Engineer: The target is a putative pterin-4-alpha-carbinolamine dehydratase from Terrabacteria group, and the sequence may be only one domain of it. The binder is a nanobody, and both chains are numbered sequentially as shown.
Target sequence: MSDLSREQCVKPQKGMPPLSGNEVDNLLPLAEGWLVIDSEEVPKLQKTFRFKRYKDALDFVVAVGWAADEQDHHPKITIEYGKVTVEWWTHVINGLHRNDFIMAAKTDEIYRSREDTKPRIS
Starting nanobody: QVQLQESGGGLVQAGGSLRLSCAASGSNFSKKTLGWYRQAPGKQRELVAAITRWEYTNYANSVKGRFTISRDNAANTVYLQMNSLKPEDTAVYYCNVIRNNPLDPSPDYWGQGTQVTVSS

In silico complex, binder last:
């Protein structure tokens, strides 16, 4: 599996170009299930995560929020019954940066680790 | 609104190639995200490839490395280059605009599509 989740975000430089199509094509395989979308005329990296219970979705949102603060790189999160949609992009360049893929990988790790900690049923 | 018409399908031997075209009419083609979908008999329609206004692309896992989506904004056309075709790729192929906002008032519709048949 990709090591992107172990990387740290860096402060983007103002005026640097967003990732090119080729650079994104090389990174997308490392972020399985993430898509590049056009959201409000900005390219963003998006994925939807499924949950049976709303409380589990809330816990996931909080965990992603803590990771975002830790890396000083923040997403749009939409929570609904049964699902959470997460969007990453880099505001200062109005587009995609390696940081967005790093955070996508960390988001995936958070989602996967929650399944490992589910209560045992006796 | 954008109106779309598919062409370029046909019968091809496994391992062969086809190039599909989707001609658009209407305004704002260059600002739309375009996608190719396919529907085999008895199956649900599935997204195969998408391309944003910046030409960022997404592909279904089943076609990665074999299919390439592209666009020509001057010609108001989106293309799907299909290489290394397999019998499993046999389907009617459709293009459409991909809506990123569920509150978008644009109507959903599907054209006739273009048949791709891959013989073994």
């Amino acid at each position: 599996m990709s090591d992107l989740s172990r990387e740290q975000c860096v402060k983007p430089q103002k005026g640097m170009p967003p990732l090119s199509g080729n650079e994104v094509d090389n990174l997308l395989p490392l972020a399985e299930g993430w898509l590049v979308i056009d959201s409000e005329e900005v390219p963003k990296l998006q994925k939807t995560f499924r949950f049976k219970r709303y409380k589990d979705a809330l816990d996931f949102v909080v965990a992603v929020g803590w990771a975002a603060d830790e890396q000083d790189h923040h997403p749009k999160i939409t929570i609904e019954y049964g699902k959470v949609t997460v969007e990453w992009w880099t505001h200062v360049i109005n587009g995609l940066h390696r940081n967005d893929f790093i955070m996508a990988a960390k988001t995936d790790e958070i989602y996967r680790s929650r399944e490992d900690t589910k209560p045992r049923i006796s | 609104q954008v109106q779309l018409q598919e062409s370029g399908g046909g019968l091809v031997q496994a391992g062969g190639s086809l190039r599909l075209s989707c001609a658009a009419s209407g305004s704002n083609f260059s600002k739309k995200t375009l996608g190719w979908y396919r529907q085999a008999p008895g199956k649900q329609r599935e997204l195969v490839a998408a391309i944003t206004r910046w030409e960022y692309t997404n592909y279904a896992n089943s076609v990665k490395g074999r299919f390439t989506i592209s666009r020509d904004n001057a010609a108001n056309t989106v293309y799907l280059q299909m290489n290394s075709l397999k019998p499993e790729d046999t389907a009617v192929y459709y293009c459409n605009v991909i809506r990123n906002n569920p509150l978008d008032p644009s109507p959903d519709y599907w054209g006739q599509g273009t048949q791709v048949t891959v013989s073994s």
All structures and binding effects discussed here are computed predictions, not laboratory measurements. The first trial is K31R/R53A/Y56R, with one substitution in CDR1 and two in CDR2. How does it compare with the parent, which here is the starting design?

Analyst: The combination is expected to hurt badly, so the parent stays. In the parent's modelled pose, Y56 lies against the target's G21, V24, V36 and P43, and its side chain hydrogen-bonds to the backbone of L19. R53 forms a salt bridge with D38 and touches E41, while K31 has only slight contact with D38. The variant has no reliable pose, so its new contacts can't be read. One likely factor is that arginine at 56 replaces an aromatic ring with a charged chain in a largely nonpolar pocket, but three changes came together and none can be singled out.

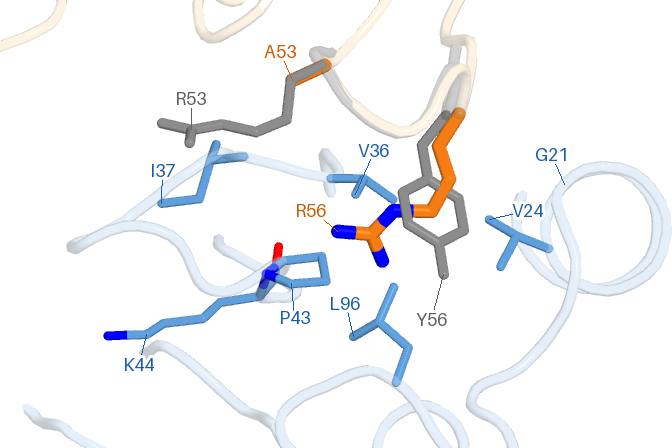
Y56R and R53A, with the old side chains in gray, the new ones in orange and target residues including V24, V36 and P43 in blue; the variant is laid onto the earlier design's pose. Throughout, dashed lines are the polar contacts of just the one model drawn; a bond that most other predictions lack is treated as absent in the text.

Engineer: Next is a single substitution in CDR2, W54R. What does arginine do there?

Analyst: Alone on this parent, it is expected to hurt badly, and W54 is retained. The tryptophan rests on the target's D38, E41, V42 and P43, a patch that mixes acidic and nonpolar residues. Arginine could in principle suit the acids, yet the model finds no dependable placement for the variant. The loss of a large aromatic surface may outweigh any gain in charge.

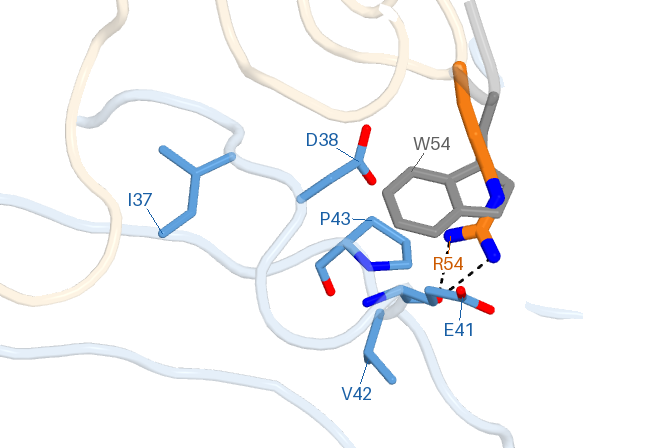
W54R beside the target's I37, D38, E41, V42 and P43.

Engineer: The third trial stays in CDR2 with R53K/T57Y/N58T. Does it fare any differently?

Analyst: No, this set is also expected to hurt badly, and the parent is unchanged. Beforehand, R53 pairs with the target's D38, T57 hydrogen-bonds to D25, and N58 touches L35 while its side chain hydrogen-bonds to the backbone of V36. The predicted pose of the variant is too uncertain to show what replaces them. R53K keeps the positive charge, so loss of charge can't be the explanation. T57Y adds much bulk and N58T removes an amide; either could matter, and the trial doesn't separate them.

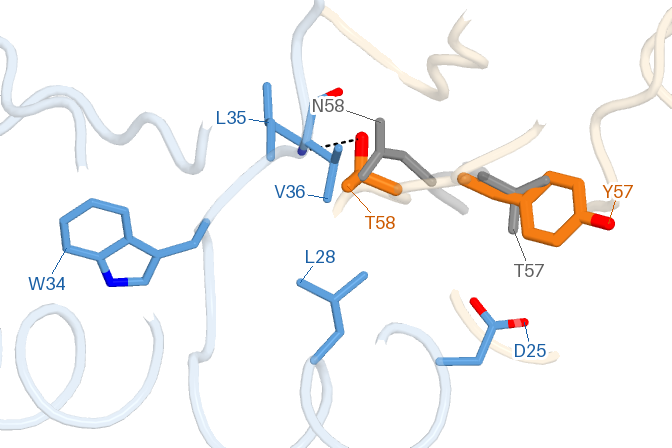
N58T and T57Y near the target's D25, L28, W34, L35 and V36.

Engineer: Now CDR3, with L103Q alone. What is the effect?

Analyst: It is expected to help greatly, and Q103 is carried into the new parent. L103 has no steady contact with the target, whereas Q103 rests against the target's L35. That single contact hardly accounts for so large a predicted gain. Glutamine's polarity may suit a partly exposed position better than leucine does, but that is an inference. Because nothing else changed, the benefit does belong to this substitution.

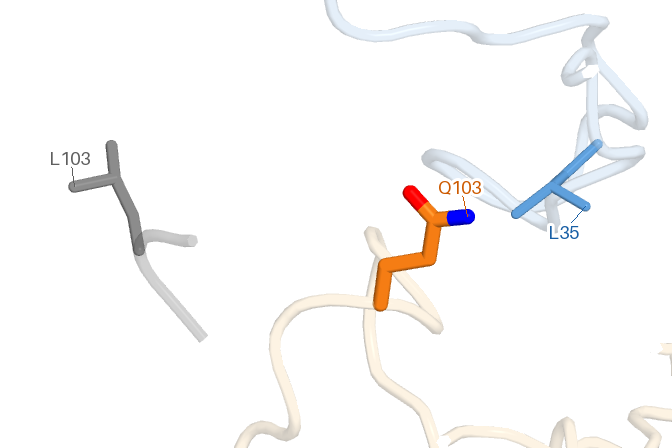
L103Q near the target's L35, with the old binder laid onto the new pose.

Engineer: The fifth trial brings W54R back, this time on the Q103 parent and together with two CDR3 changes: W54R/N100S/P102A. What now?

Analyst: Together they are expected to help, and all three are carried forward. R54 keeps only the contact with the target's P43, giving up those with D38, E41 and V42. In CDR3, the backbones of S100 and A102 both gain hydrogen bonds to Q46; A102 still touches I37 but leaves L35. Elsewhere, T33 of CDR1 now meets I37 and D38, while R53 loses its salt bridge with D38. Smaller side chains at 100 and 102 may let the loop sit closer. The trial doesn't show that W54R helps by itself, only that it is tolerated in this company.

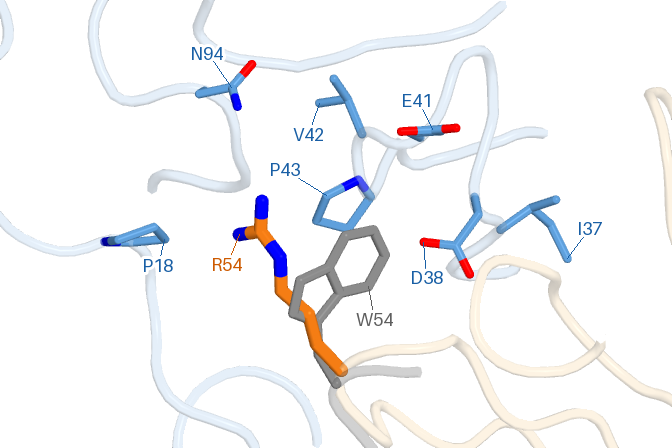
W54R near target residues including D38, E41, P43 and N94.

Engineer: K32S/I98F/Q103D comes next, with one change in CDR1 and two in CDR3. How does it fare?

Analyst: The set is expected to hurt badly, leaving the parent as it was. In that parent, Q103's side chain hydrogen-bonds to the backbones of the target's G33 and T48 and touches L35. I98 lies against I37, and K32 has a minor contact with D38. None of the replacements can be placed with confidence. Aspartate is shorter than glutamine and negatively charged, so it may not preserve the same contacts, but the other two changes could be equally to blame.

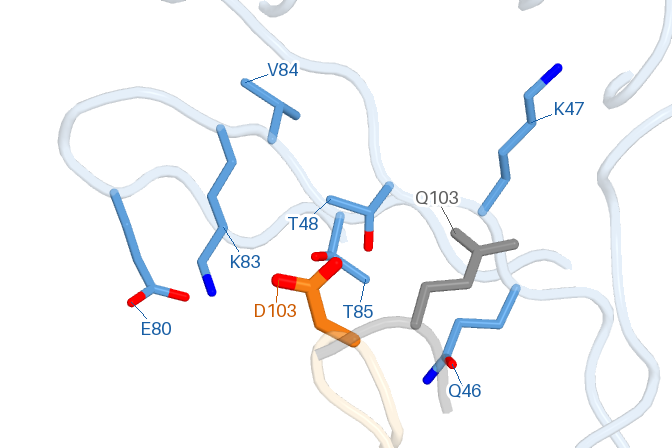
Q103D near target residues including Q46, T48, K83 and T85, laid onto the earlier design's pose.

Engineer: What about R53V/R99T/N101F, which removes two arginines and adds an aromatic residue in CDR3?

Analyst: This one is expected to help, and the three substitutions join the parent. V53 keeps a backbone hydrogen bond to the target's D38 and contact with that residue, but loses R53's salt bridge and hydrogen bond to E41. N101 had hydrogen-bonded to T48 and T85; F101 instead covers L35 and I37, and its backbone bonds to Q46. T99 makes only light contact with I37 and D38, where R99 had nothing steady. S100's side chain now bonds to Q46 and A102's backbone to K83, though L47 loses L35. Greater nonpolar contact through F101 is a plausible contributor, not an isolated cause.

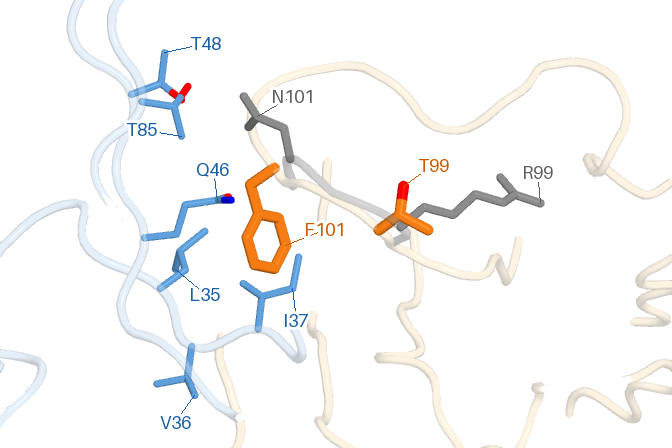
N101F and R99T near target residues including L35, I37, Q46 and T85.

Engineer: On that parent, the eighth trial is R54G/I98S/F101L, spanning CDR2 and CDR3. Is it tolerated?

Analyst: It is expected to hurt badly, so R54, I98 and F101 remain. R54 rests on the target's P43 and its side chain hydrogen-bonds to the backbone of N94; F101 covers L35 and I37; I98 only grazes I37. The variant's pose is unreliable. All three replacements are smaller than what they replace, so lost contact area is a reasonable suspicion, without showing which loss matters most.

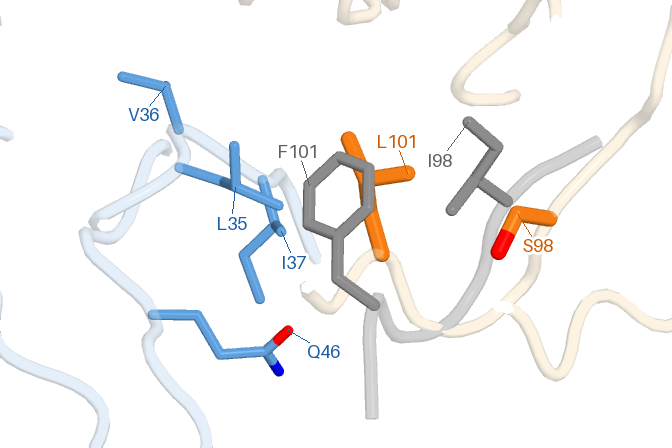
F101L and I98S near the target's L35, V36, I37 and Q46.

Engineer: And R54Y/Y56K/A102V, with two changes in CDR2 and one in CDR3?

Analyst: These are expected to hurt badly, and the parent holds. Y56 now reaches the target's L96 as well as G21, V24, V36 and P43, and still bonds to the L19 backbone. R54 bonds to the N94 backbone, while A102 sits against T85 and bonds through its own backbone to K83. No trustworthy arrangement emerges for the variant. As with arginine earlier, lysine at 56 places a charge where an aromatic ring had nonpolar neighbors, but the effects of the other two changes remain mixed in.

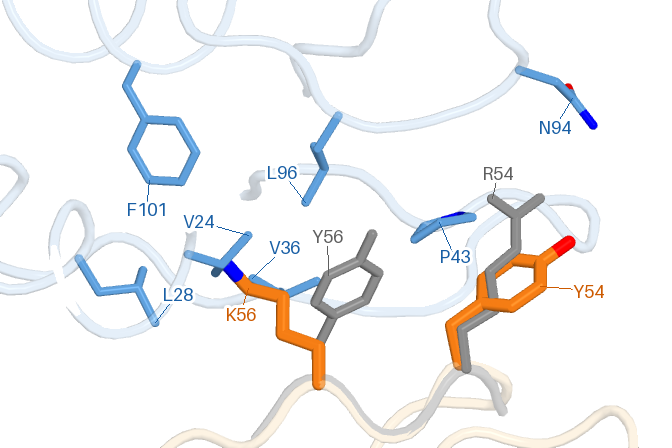
Y56K and R54Y near target residues including V24, V36, P43, N94 and L96, laid onto the earlier design's pose.

Engineer: The tenth trial touches all three loops: K31H/T52R/S100Q. What is predicted?

Analyst: Again the combination is expected to hurt badly, and none of it is kept. T52 nestles against the target's V36, I37 and D38, S100 hydrogen-bonds to Q46, and K31 is only marginally in contact with D38 and E41. What the new residues do is unclear, as the modelled pose isn't dependable. T52R and S100Q both put longer side chains at positions already in contact, so crowding is possible, though unproven.

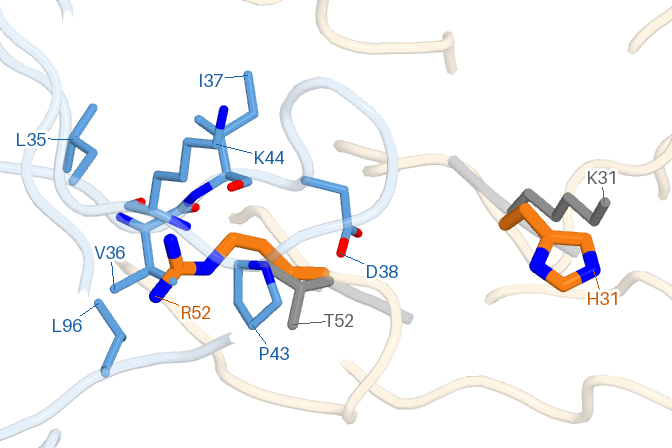
T52R and K31H near target residues including V36, I37, D38 and P43, laid onto the earlier design's pose.

Engineer: Position 56 changes again in Y56D/S100L/F101L, alongside two leucines in CDR3. Does an acid work there?

Analyst: The trio is expected to hurt badly, and the parent stands. Y56 loses its ring, S100 loses the hydroxyl that bonds to the target's Q46, and F101 gives way to a smaller, non-aromatic residue over L35 and I37. The variant has no firm predicted pose. Aspartate is small and charged, a poor match for the mostly nonpolar surroundings of 56, but this trial can't assign the damage to it alone.

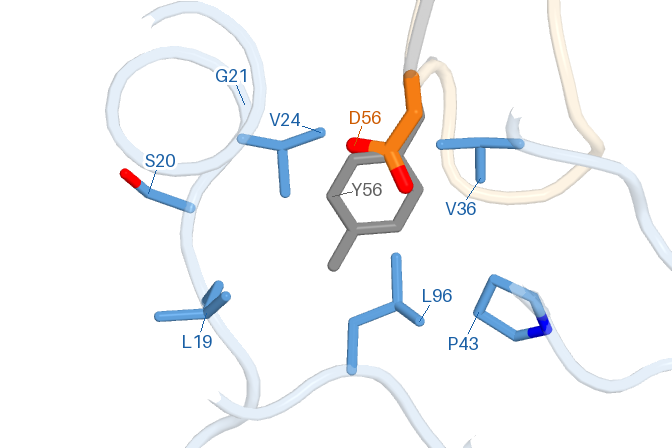
Y56D near target residues including L19, G21, V24, V36 and P43, laid onto the earlier design's pose.

Engineer: Then Y56L, on its own, keeps the position nonpolar. Is that enough?

Analyst: It isn't: the substitution is expected to hurt badly, and Y56 stays. Here the contacts are readable. L56 still meets the target's V36 and P43 but loses G21, V24 and L96, along with the hydrogen bond to the L19 backbone. Leucine has neither an aromatic ring nor a hydroxyl, which fits those losses. Since nothing else changed, the predicted harm can be traced to this position.

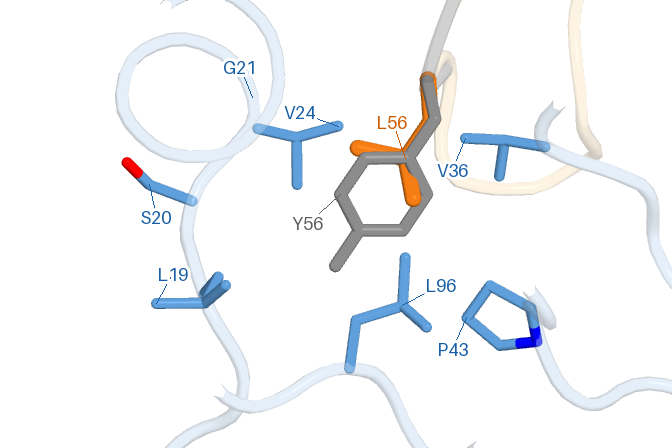
Y56L near target residues including L19, G21, V24, V36, P43 and L96.

Engineer: What of T33I/T52I/F101L, which makes CDR1 and CDR2 greasier while trimming CDR3?

Analyst: That mix is expected to hurt badly and is not adopted. T33 touches the target's I37 and hydrogen-bonds to D38, at both its side chain and its backbone. T52 lies along V36, I37 and D38, and F101 along L35 and I37. The new pose can't be trusted. Isoleucine's side chain can't hydrogen-bond, so T33I would forfeit that link to D38; how much this weighs against the other two changes is unknown.

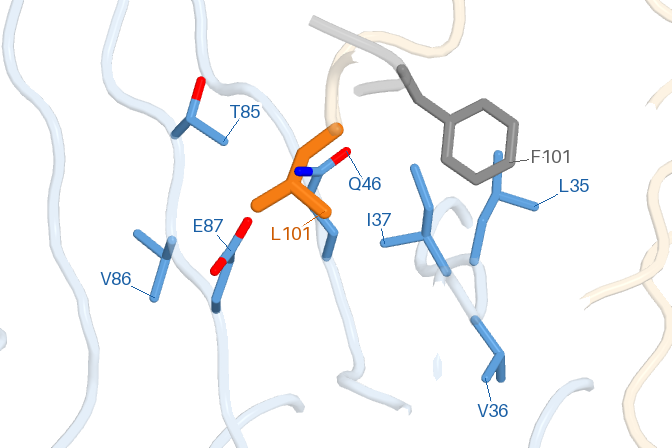
F101L near target residues including L35, I37, Q46 and T85, laid onto the earlier design's pose.

Engineer: Next, N58H alone in CDR2. Can histidine stand in for asparagine?

Analyst: Not according to the model: it is expected to hurt badly, and N58 is kept. The asparagine touches the target's L35 and its side chain hydrogen-bonds to the backbone of V36. Histidine can also hydrogen-bond, but it is bulkier, and the variant lacks a convincing pose. Size may therefore matter here as well as polarity.

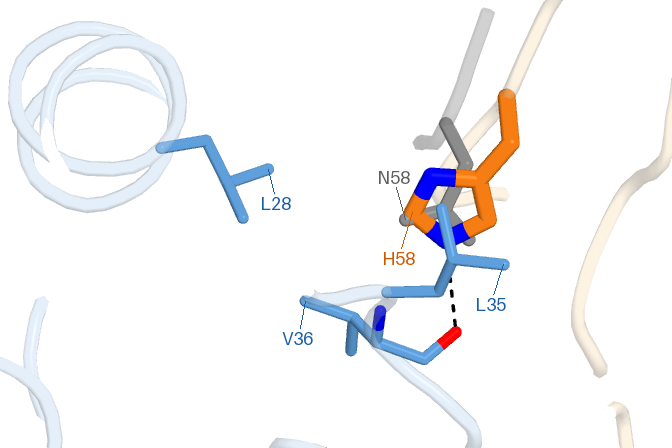
N58H near the target's L28, L35 and V36.

Engineer: And T33F/Y56E/Q103E, one substitution in each CDR?

Analyst: Jointly they are expected to hurt badly, with no change to the parent. T33 is the residue bonding to the target's D38, Y56 fills the nonpolar pocket, and Q103 now has just a faint contact with K83. Glutamate at 103 might have suited that lysine's charge, but any such benefit is invisible here, because the pose is unreliable. At 56, glutamate brings charge and no ring, a likely but unisolated problem.

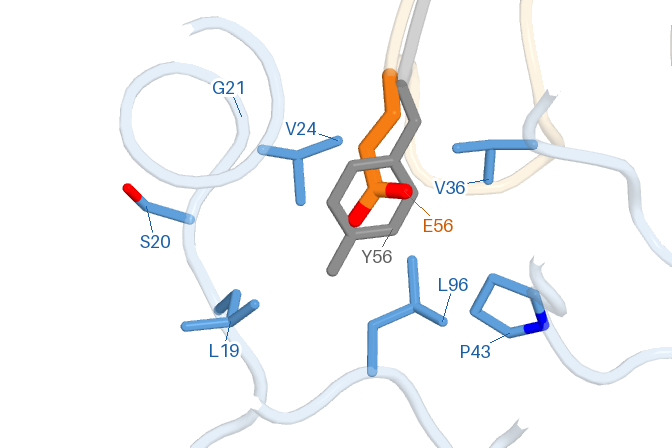
Y56E near target residues including L19, G21, V24, V36 and P43, laid onto the earlier design's pose.

Engineer: N58M tests position 58 by itself once more. Does a flexible nonpolar chain do better?

Analyst: It doesn't; methionine is expected to hurt badly, and the parent keeps N58. Methionine could still touch the target's L35 in principle, but it can't replace the side-chain hydrogen bond to the V36 backbone. The model offers no secure pose to check. Losing that polar link is the simplest inference.

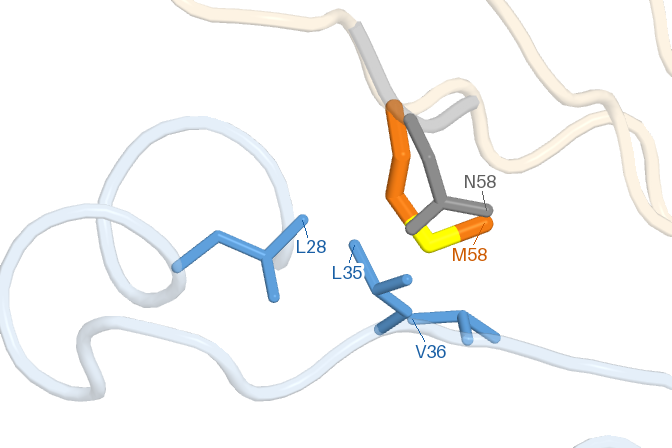
N58M near the target's L28, L35 and V36, laid onto the earlier design's pose.

Engineer: With all the trials told, which design stands as the best?

Analyst: The parent formed by R53V/R99T/N101F, which also carries L103Q and W54R/N100S/P102A. It is predicted to be far better than the start, with a confidently modelled interface.
Best design: QVQLQESGGGLVQAGGSLRLSCAASGSNFSKKTLGWYRQAPGKQRELVAAITVREYTNYANSVKGRFTISRDNAANTVYLQMNSLKPEDTAVYYCNVITSFAQDPSPDYWGQGTQVTVSS

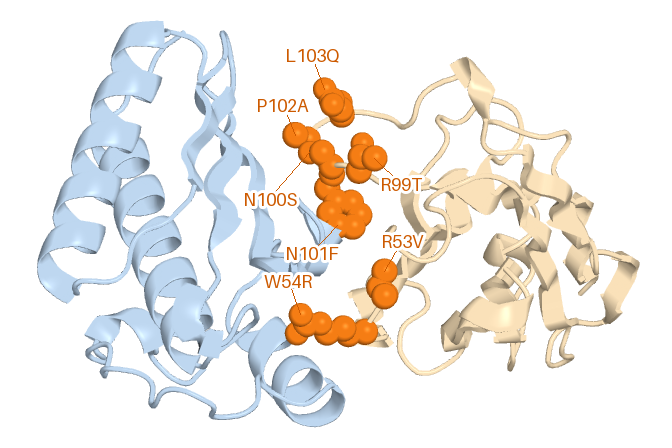
The whole final complex, with the target in pale blue, the binder in pale orange and the side chains that differ from the start as orange spheres.

Engineer: What does this target want from a binder?

Analyst: The predictions favor a tyrosine at 56, with its ring among the target's G21, V24, V36, P43 and L96 and its side chain bonded to the L19 backbone. Leucine fails alone, and charged residues fail in every combination tried. They also favor asparagine at 58, bonded to the V36 backbone: histidine and methionine each fail alone. Glutamine at 103 is the one clearly isolated gain, though its contacts explain it poorly.

The rest is less certain, because the changes came in groups. Small, polar threonines at 33 and 52 suit the stretch from V36 to D38, and their bulkier replacements appear only in losing sets. In CDR3, serine at 100, phenylalanine at 101 and alanine at 102 together engage L35, I37, Q46, K83 and T85. At 53, valine works in the best design without a salt bridge, so a positive charge facing D38 and E41 isn't essential. At 54, arginine depends on context: it fails alone on the starting design but belongs to a later winning set. What the predictions advise against most firmly is giving up the tyrosine at 56 or the asparagine at 58.